# Mutations at the interface between a nanobody and a four-helix bundle protein

The target is a four-helix bundle protein from Bacteroidota, and the sequence used here may represent one domain of it. The binding site is centred on a loop between two helices and extends onto the neighbouring helical surfaces, where hydrophobic side chains lie among charged ones.

Target sequence: MENTGNRIVDISFEFALNVIKFTEMLEDQRIYRLADQLWRSGTSIGANIEEAQCAETRLDFIHKLKIAAKECEETSYWLKICRRHERYPFDESLWQQNEEIKRILSAIIGTSRRRLNNRNRKQ

The binder is a nanobody (VHH), which meets the site with its three variable loops, CDR1 to CDR3, and part of its framework.

Starting sequence: EVQLVESGGGLVQPGRSLTLSCAASGFTFSTSQMGWYRQAPGKQRELVAAIKHEVTLYADSVKGRFTISRDNAKNSIYLQMNSLRPEDTALYYCAAIIYGDLVPYWGQGTQVTVSS

Backbone model:
Amino acid sequence: MENTGNRIVDISFEFALNVIKFTEMLEDQRIYRLADQLWRSGTSIGANIEEAQCAETRLDFIHKLKIAAKECEETSYWLKICRRHERYPFDESLWQQNEEIKRILSAIIGTSRRRLNNRNRKQ
Amino acid sequence: EVQLVESGGGLVQPGRSLTLSCAASGFTFSTSQMGWYRQAPGKQRELVAAIKHEVTLYADSVKGRFTISRDNAKNSIYLQMNSLRPEDTALYYCAAIIYGDLVPYWGQGTQVTVSS
């Protein structure tokens, strides 16, 4: 397991691997279209969080994390479809992992915006 | 009132088999997703197996060793666990996802301990 000591990086990487495993299970059951959408949105979360680690400005960092947060919302949408569709299995653990990532992203974005605003107020 | 009652947990040696049962009541069983989750100390709860109509899902770590089955006449699901390993040690929960409800229902769990 990848362990960087950065919690959001580590959990979003593990989440991406879990999304891949779940979407492979869906494909084994011939549920291709949902699997493709969930795969893309679920793995994009960690990819954008990784890009944020290379941000040169606080504004760029916040922007990349907001993109990751939007991918979490899209991932929630596909998982809700799994919940409601009679033939698509739903994985509660995957749901809870996505919800945890949303909460952590919200906290990081909030802290980063406060720090940006505090520097602006000095003027 | 929704009730999920797990049974069949215990202490077993590696390589042996165990069958978990979950008796369900208080909802339309045949149209619900039923499943087994497990939680080892210090780890997140993870899906082991699920069944929804004719579709079954298994975690990769249990494929080929565990089998979920459903008996609609008895309102029960089962988890046949073969070739048990120490890493299967966990508290196993029965779960129900009832159409129209916003949250899953959980049983109290049954402990499975795989040790020499």
């Amino acid at each position: 397991m990848e362990n960087t000591g950065n919690r959001i990086v580590d959990i979003s990487f593990e989440f991406a691997l879990n999304v891949i495993k779940f979407t492979e299970m869906l494909e084994d059951q011939r549920i291709y279209r949902l699997a493709d959408q969930l795969w893309r949105s679920g793995t994009s979360i960690g990819a954008n969080i990784e890009e944020a680690q290379c941000a040169e400005t606080r504004l760029d960092f916040i922007h990349k994390l907001k993109i990751a947060a939007k991918e979490c919302e899209e991932t929630s949408y596909w998982l809700k479809i799994c919940r409601r569709h009679e033939r698509y299995p739903f994985d509660e653990s995957l749901w809870q992992q996505n919800e945890e990532i949303k909460r952590i992203l919200s906290a990081i974005i909030g802290t980063s915006r406060r720090r940006l605003n505090n520097r602006n107020r000095k003027q | 009132e929704v009730q999920l009652v797990e049974s069949g947990g215990g202490l077993v040696q590696p390589g042996r088999s165990l069958t978990l049962s979950c008796a369900a009541s208080g909802f339309t069983f045949s149209t619900s997703q039923m499943g087994w989750y497990r939680q080892a100390p210090g780890k997140q709860r993870e899906l082991v197996a699920a069944i929804k109509h004719e579709v079954t899902l298994y975690a990769d770590s249990v494929k080929g060793r565990f089998t979920i089955s459903r008996d609609n006449a008895k309102n029960s699901i089962y988890l046949q666990m073969n070739s048990l390993r120490p890493e299967d040690t966990a508290l196993y929960y029965c779960a129900a996802i009832i159409y129209g409800d916003l949250v899953p229902y959980w049983g109290q769990g049954t402990q499975v301990t795989v040790s020499s």

Residues are numbered sequentially along each chain, without an antibody numbering scheme. All structures and effects described here are computed, and none has been measured experimentally. Each step mutates the working design, the best so far, and is compared with it.

## Step 1: Lys52 to Pro and Pro104 to Lys

If the binder's Lys52 is mutated to Pro and Pro104 to Lys, binding is likely to be far poorer. Lys52, in CDR2, hydrogen-bonds to the target backbone at Cys82, His85 and Tyr88 and lies against Glu86 and Tyr88. Pro104, in CDR3, rests on target Glu92. Proline cannot donate the lysine's hydrogen bonds, a plausible cause of the loss, although the variant has no reliable modelled pose to confirm it.

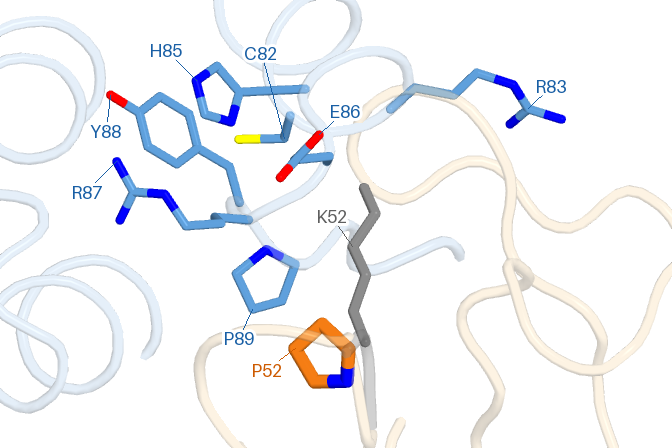
Lys52 to Pro, with the old side chain in gray, the new one in orange and target residues, including Cys82, His85 and Tyr88, in blue. In every panel, a dashed line is a polar contact in that particular model; the text counts only contacts that most of the models share.

## Step 2: Val55 to Asp and Tyr99 to Ser

Changing Val55 to Asp and Tyr99 to Ser seems to hurt predicted binding severely. Val55, in CDR2, sits against target Gln29 and Pro89, while Tyr99, in CDR3, hydrogen-bonds to target Arg84. The new contacts are uncertain, but aspartate may be costly to desolvate beside a proline ring, and serine has much less reach than tyrosine.

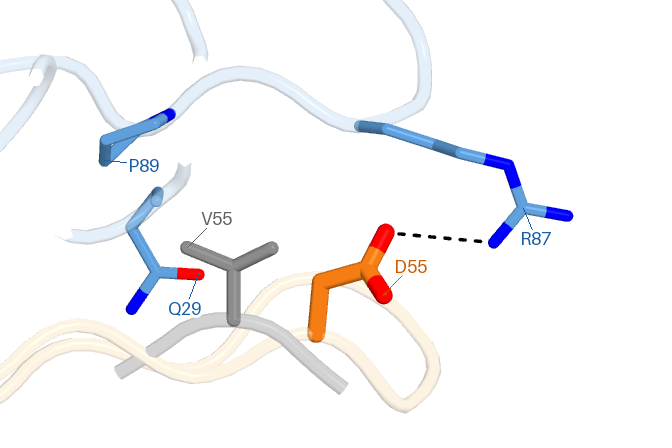
Val55 to Asp, with target Gln29, Arg87 and Pro89.

## Step 3: Lys52 to Met and His53 to Lys

Once Lys52 is mutated to Met and His53 to Lys, the modelled interaction is undermined. Methionine approaches lysine in length but lacks the ammonium group that bonds to the target backbone. The second mutation removes a ring that lies against target Glu86. No dependable pose emerges, but shifting the positive charge one position along CDR2 apparently fails to compensate.

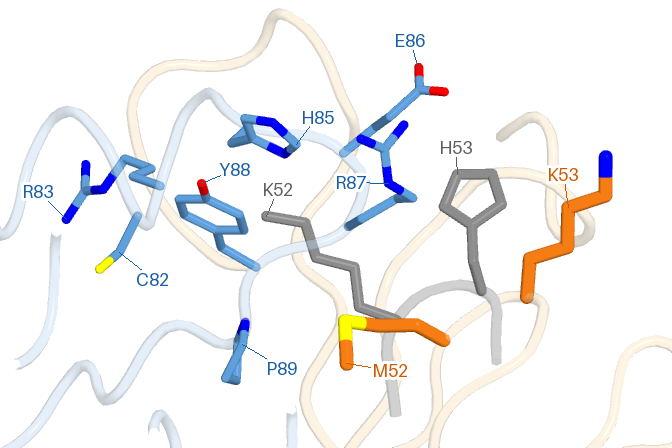
Lys52 to Met and His53 to Lys, with target residues including His85, Glu86 and Tyr88.

## Step 4: Val55 to Pro and Tyr99 to Phe

Two changes are made to the binder: Val55 to Pro and Tyr99 to Phe. The predicted outcome for binding is a decline. Phenylalanine lacks the hydroxyl that tyrosine can offer target Arg84, and proline may bend CDR2 where it meets target Gln29 and Pro89. Either could contribute, and the variant's placement is too uncertain to decide.

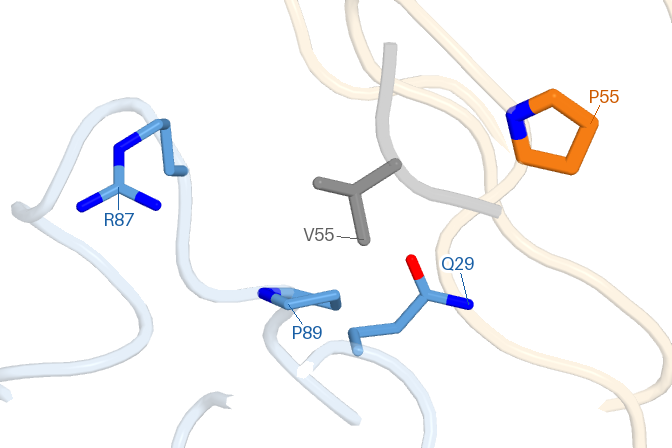
Val55 to Pro, with target Gln29, Arg87 and Pro89.

## Step 5: Gln33 to Trp

For the Gln33 to Trp variant, binding probably deteriorates sharply. Gln33, in CDR1, fits against target Pro89 and Phe90 and hydrogen-bonds to the Phe90 backbone. Since the mutation comes alone, the loss belongs to this position. The indole's contacts are unresolved, but it is presumably too bulky and cannot reproduce the amide's bonding geometry.

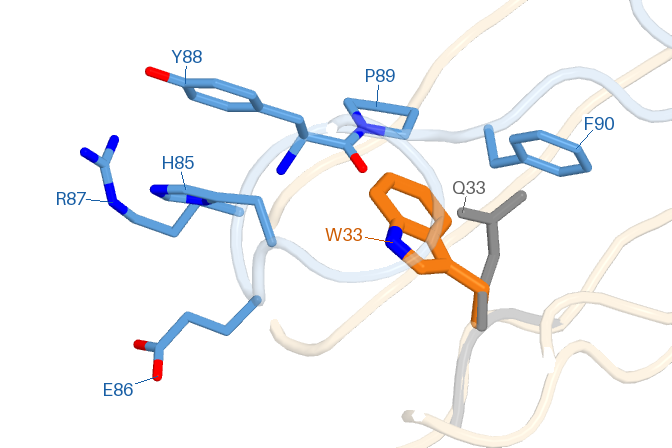
Gln33 to Trp, with the target loop from His85 to Phe90.

## Step 6: Lys52 to Ser and Glu54 to Asn

If Lys52 is changed to Ser and Glu54 to Asn, binding is likely to be much poorer. Serine is probably too short to span the target carbonyls that lysine reaches. Glu54, also in CDR2, has no consistent target contact to lose, so suspicion falls mainly on position 52, though without a trustworthy model of the variant.

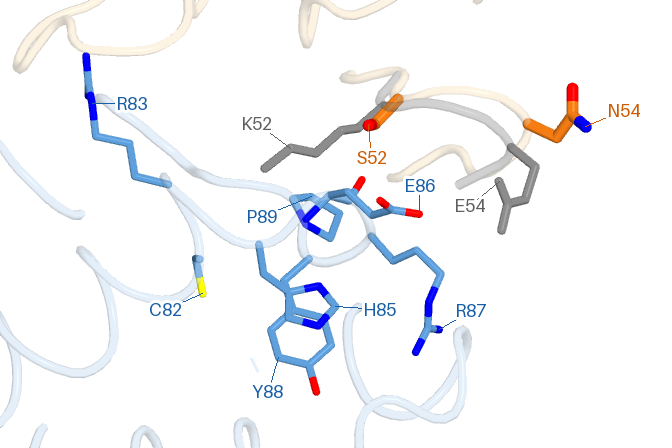
Lys52 to Ser and Glu54 to Asn, with target residues including Cys82, His85 and Tyr88.

## Step 7: Val55 to His and Pro104 to Asp

Mutating Val55 to His and Pro104 to Asp seems to do great harm to predicted binding. Histidine may crowd the space by target Gln29 and Pro89, and aspartate would bring a negative charge close to target Glu92. Both explanations rest on the working design's geometry, as the variant cannot be placed reliably.

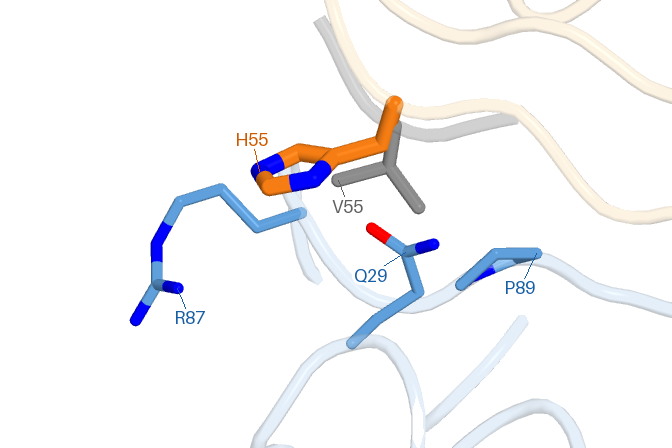
Val55 to His, with target Gln29, Arg87 and Pro89.

## Step 8: Ile97 to Ser

Once Ile97 is mutated to Ser, the interaction is expected to weaken. Ile97, in CDR3, presses against target Phe90. Where serine would sit is unclear, but this single mutation suggests that the aromatic ring needs a hydrophobic partner and that a small polar side chain covers it poorly.

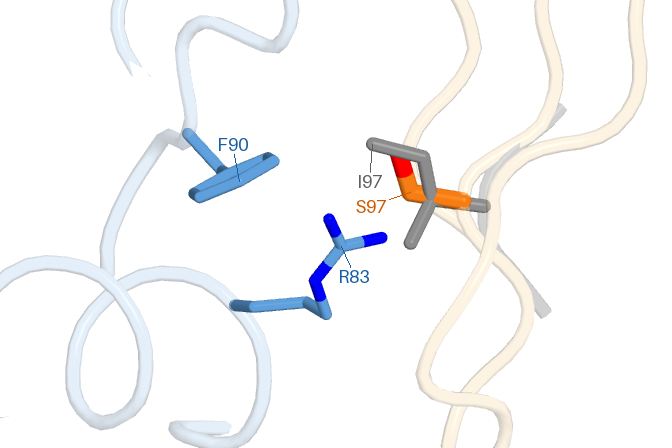
Ile97 to Ser, with target Arg83 and Phe90.

## Step 9: Lys52 to Leu and Leu102 to Tyr

The binder receives Lys52 to Leu and Leu102 to Tyr, and the computed outcome is a decline in binding. Leu102, in CDR3, bonds to target Arg83 through its backbone, which tyrosine could in principle also do. A leucine side chain at 52, however, cannot hydrogen-bond to the target loop. That is the likelier cause, although no clear pose supports the inference.

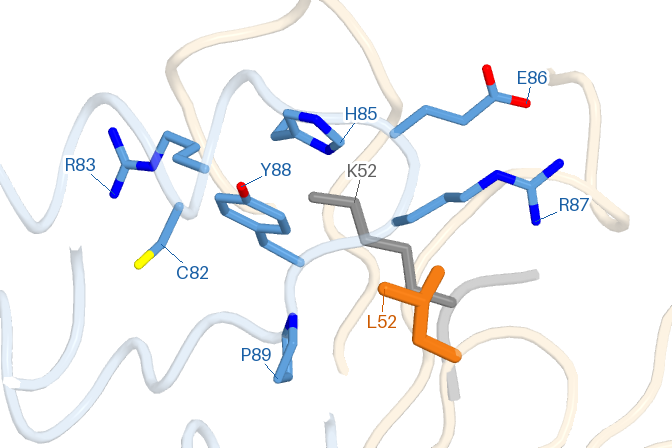
Lys52 to Leu, with target residues including Cys82, His85 and Tyr88.

## Step 10: Lys52 to His and Asp101 to Trp

For the variant combining Lys52 to His with Asp101 to Trp, binding probably deteriorates greatly. Histidine is shorter than lysine and mostly uncharged, making it a poor partner for several carbonyls at once. Asp101, in CDR3, bonds through its backbone to target Arg83, an arrangement that a bulky tryptophan might disturb. Neither new side chain can be located with confidence.

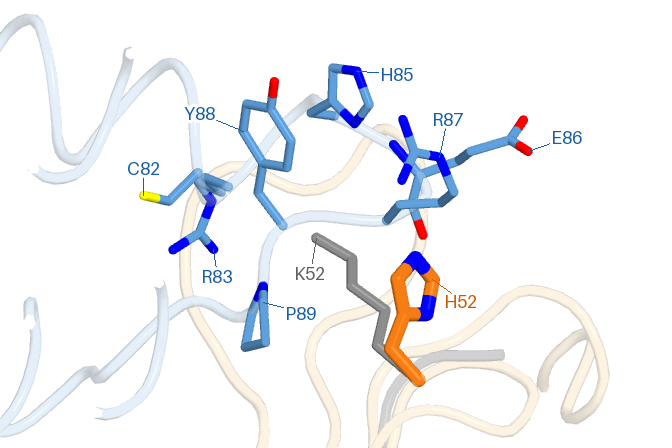
Lys52 to His, with target residues including Cys82, His85 and Tyr88.

## Step 11: His53 to Asp and Leu57 to Trp

If His53 is mutated to Asp and Leu57 to Trp, binding is likely to be poorer. Leu57, in CDR2, occupies a hydrophobic patch formed by target Phe22, Met25 and Pro89, which tryptophan may overfill. Aspartate at 53 would meanwhile face the like charge of target Glu86. With the new geometry unsettled, both remain possible causes.

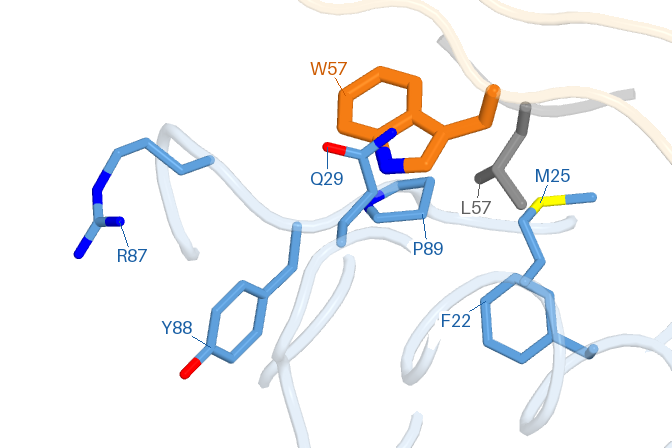
Leu57 to Trp, with target residues including Phe22, Met25 and Pro89.

## Step 12: Lys52 to Phe and Leu102 to Asp

Changing Lys52 to Phe and Leu102 to Asp seems to hurt modelled binding. Phenylalanine might still lean on target Tyr88, but its ring cannot replace the lysine's hydrogen bonds. Any attraction between the new aspartate and target Arg83 appears insufficient to compensate, and no convincing complex is predicted. The starting sequence remains the working design.

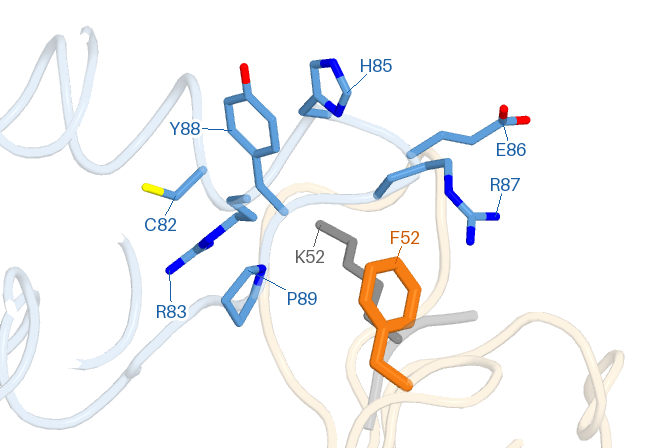
Lys52 to Phe, with target residues including His85, Glu86 and Tyr88.

## Step 13: Tyr99 to Asp and Leu102 to Tyr

Once Tyr99 is mutated to Asp and Leu102 to Tyr, the predicted interaction is strengthened. Position 99 trades its hydrogen bond to target Arg84 for a salt bridge with Arg83. Tyr102 lies against target Arg83, Phe90 and Trp95, where leucine supplied a backbone hydrogen bond. These gains appear to outweigh a lost contact between binder Trp106 and target Glu92. Neither mutation can be credited alone, and both enter the working design.

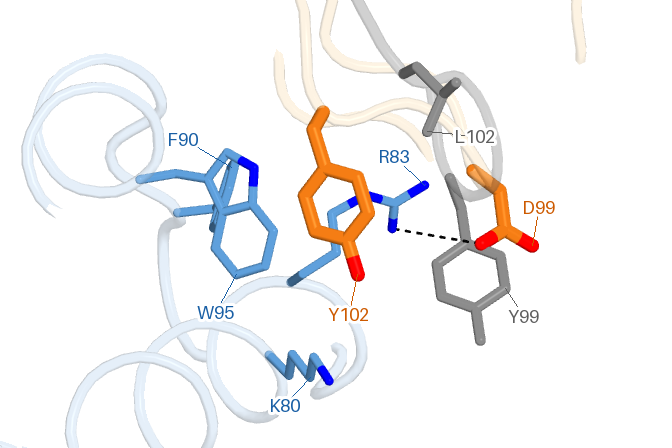
Tyr99 to Asp and Leu102 to Tyr, with target Lys80, Arg83, Phe90 and Trp95.

## Step 14: Ile98 to Trp and Asp99 to Trp

Two changes are made in CDR3: Ile98 to Trp and Asp99 to Trp. The expected outcome for binding is a steep decline. Both original residues engage target Arg83, Ile98 through its backbone and Asp99 through its charge. Adjacent indoles remove that charge and may distort the loop, though their arrangement is unknown. The pair is set aside.

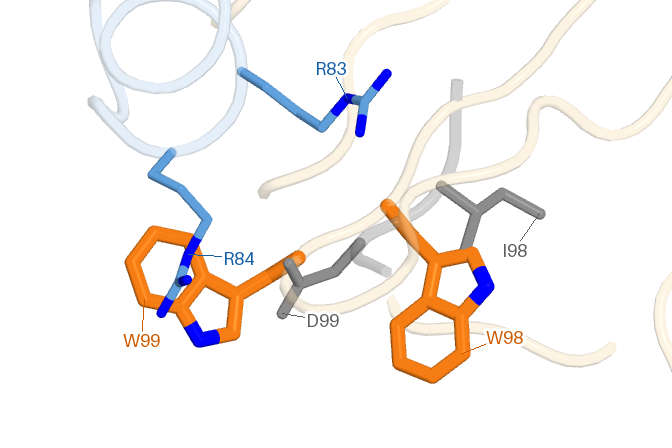
Ile98 to Trp and Asp99 to Trp, with target Arg83 and Arg84.

## Step 15: Pro104 to Ser

For the Pro104 to Ser variant, binding probably improves. Serine keeps proline's contact with target Glu92 and adds a hydrogen bond to it, something proline has no donor for. In the binder framework, Tyr37 gains hydrogen bonds to target Asp91 and the Glu92 backbone, and the Arg45 backbone gains one to target Ser93.

The mutation also costs the Asp99 salt bridge and the packing of Tyr102 against target Arg83 and Phe90. The polar network around target Glu92 thus seems to be worth more than those contacts, and Ser104 is carried forward.

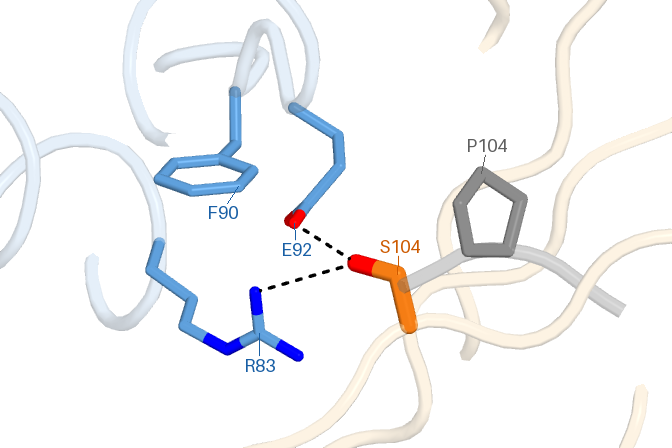
Pro104 to Ser, with target Arg83, Phe90 and Glu92.

## Step 16: Ala59 to Pro and Tyr102 to Pro

If Ala59 is mutated to Pro and Tyr102 to Pro, binding is likely to be better. Ala59, in CDR2, only grazes target Met25, whereas the proline ring settles against it. Tyr102 by now has little contact with target Arg83, and Pro102 forms a backbone hydrogen bond to it. The prolines may also stiffen their loops, but their contributions cannot be separated. Both are kept, even though binder Asp60 now lies near the like charges of target Glu24 and Asp28.

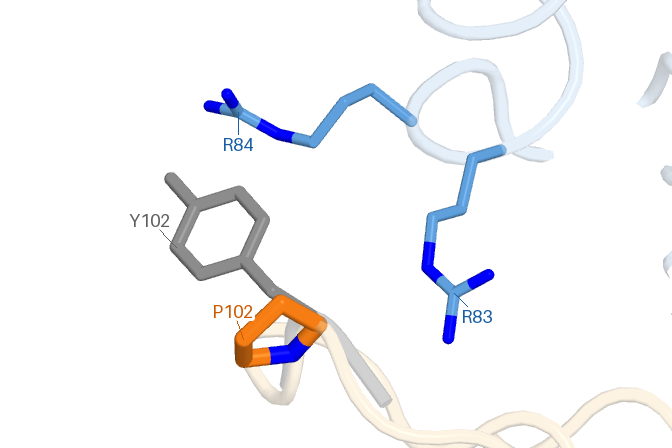
Tyr102 to Pro, with target Arg83 and Arg84.

## Step 17: Lys52 to Arg and Val103 to Leu

Mutating Lys52 to Arg and Val103 to Leu seems to hurt predicted binding badly. In the working design, Lys52 bonds to the target backbone at Cys82, Arg83, His85 and Tyr88, while Val103, in CDR3, merely brushes target Arg83. Arginine keeps the charge, but its broad, flat guanidinium may not fit where an ammonium group does. The pose is uncertain, so an effect of Leu103 cannot be excluded.

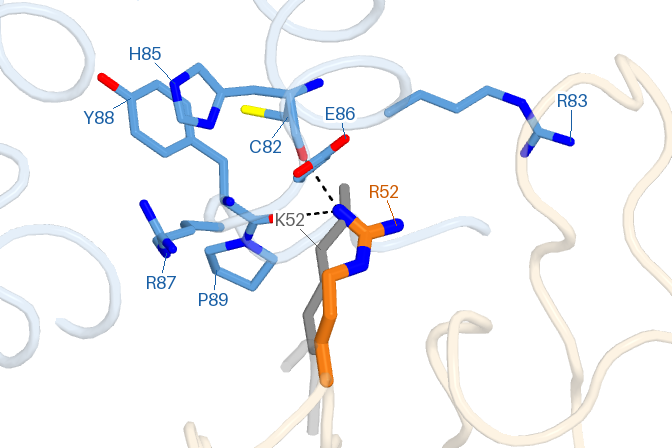
Lys52 to Arg, with target residues including Cys82, Arg83, His85 and Tyr88.

## Step 18: Lys52 to Arg and Pro59 to Ala

Once Lys52 is changed to Arg and Pro59 to Ala, the computed interaction is severely undermined. Alanine presumably gives up the closer contact with target Met25, though again no firm pose is available. A second large loss with arginine, alongside a different mutation, suggests that positive charge alone is insufficient at position 52. The working design is unchanged.

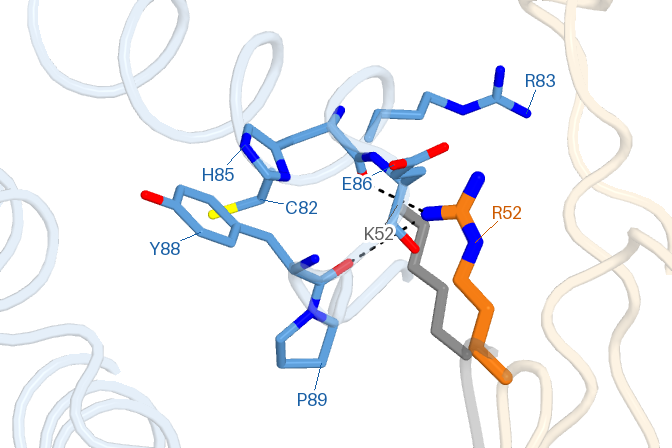
Lys52 to Arg, with target residues including His85, Glu86, Tyr88 and Pro89.

## The design with Ala59 to Pro, Tyr99 to Asp, Leu102 to Pro and Pro104 to Ser

The best design overall is that of step 16. It is predicted to bind far better than the starting sequence, and its interface is modelled with confidence.

Final sequence: EVQLVESGGGLVQPGRSLTLSCAASGFTFSTSQMGWYRQAPGKQRELVAAIKHEVTLYPDSVKGRFTISRDNAKNSIYLQMNSLRPEDTALYYCAAIIDGDPVSYWGQGTQVTVSS

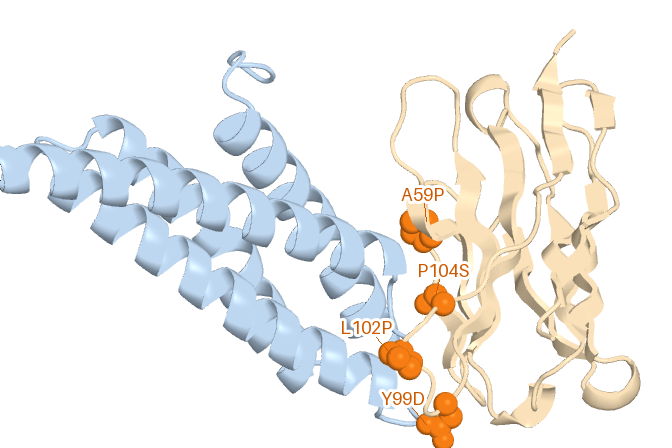
The whole final complex, with the target in pale blue, the binder in pale orange and the side chains that differ from the start as orange spheres.

The predictions favor a binder that engages the backbone of the target loop through Lys52 and Gln33. Every replacement of Lys52 fares worse, although each comes with another mutation. Around these polar anchors, moderately sized aliphatic side chains are preferred: Ile97 against target Phe90 and, on the weaker evidence of paired mutations, Val55 and Leu57 around target Pro89.

At binder position 104, the predictions favor a small neutral hydrogen-bond donor, serine, facing target Glu92. They also favor the pair of Pro59, against target Met25, and Pro102, which joins Asp101 in offering backbone hydrogen bonds to target Arg83. Asp99 is retained, but its salt bridge appears dispensable. The changes to avoid are replacing Lys52, placing tryptophan at 33 and making 97 small and polar. Less certainly, the predictions also disfavor charge or proline at 55 and bulky rings at 55, 57, 98 or 101.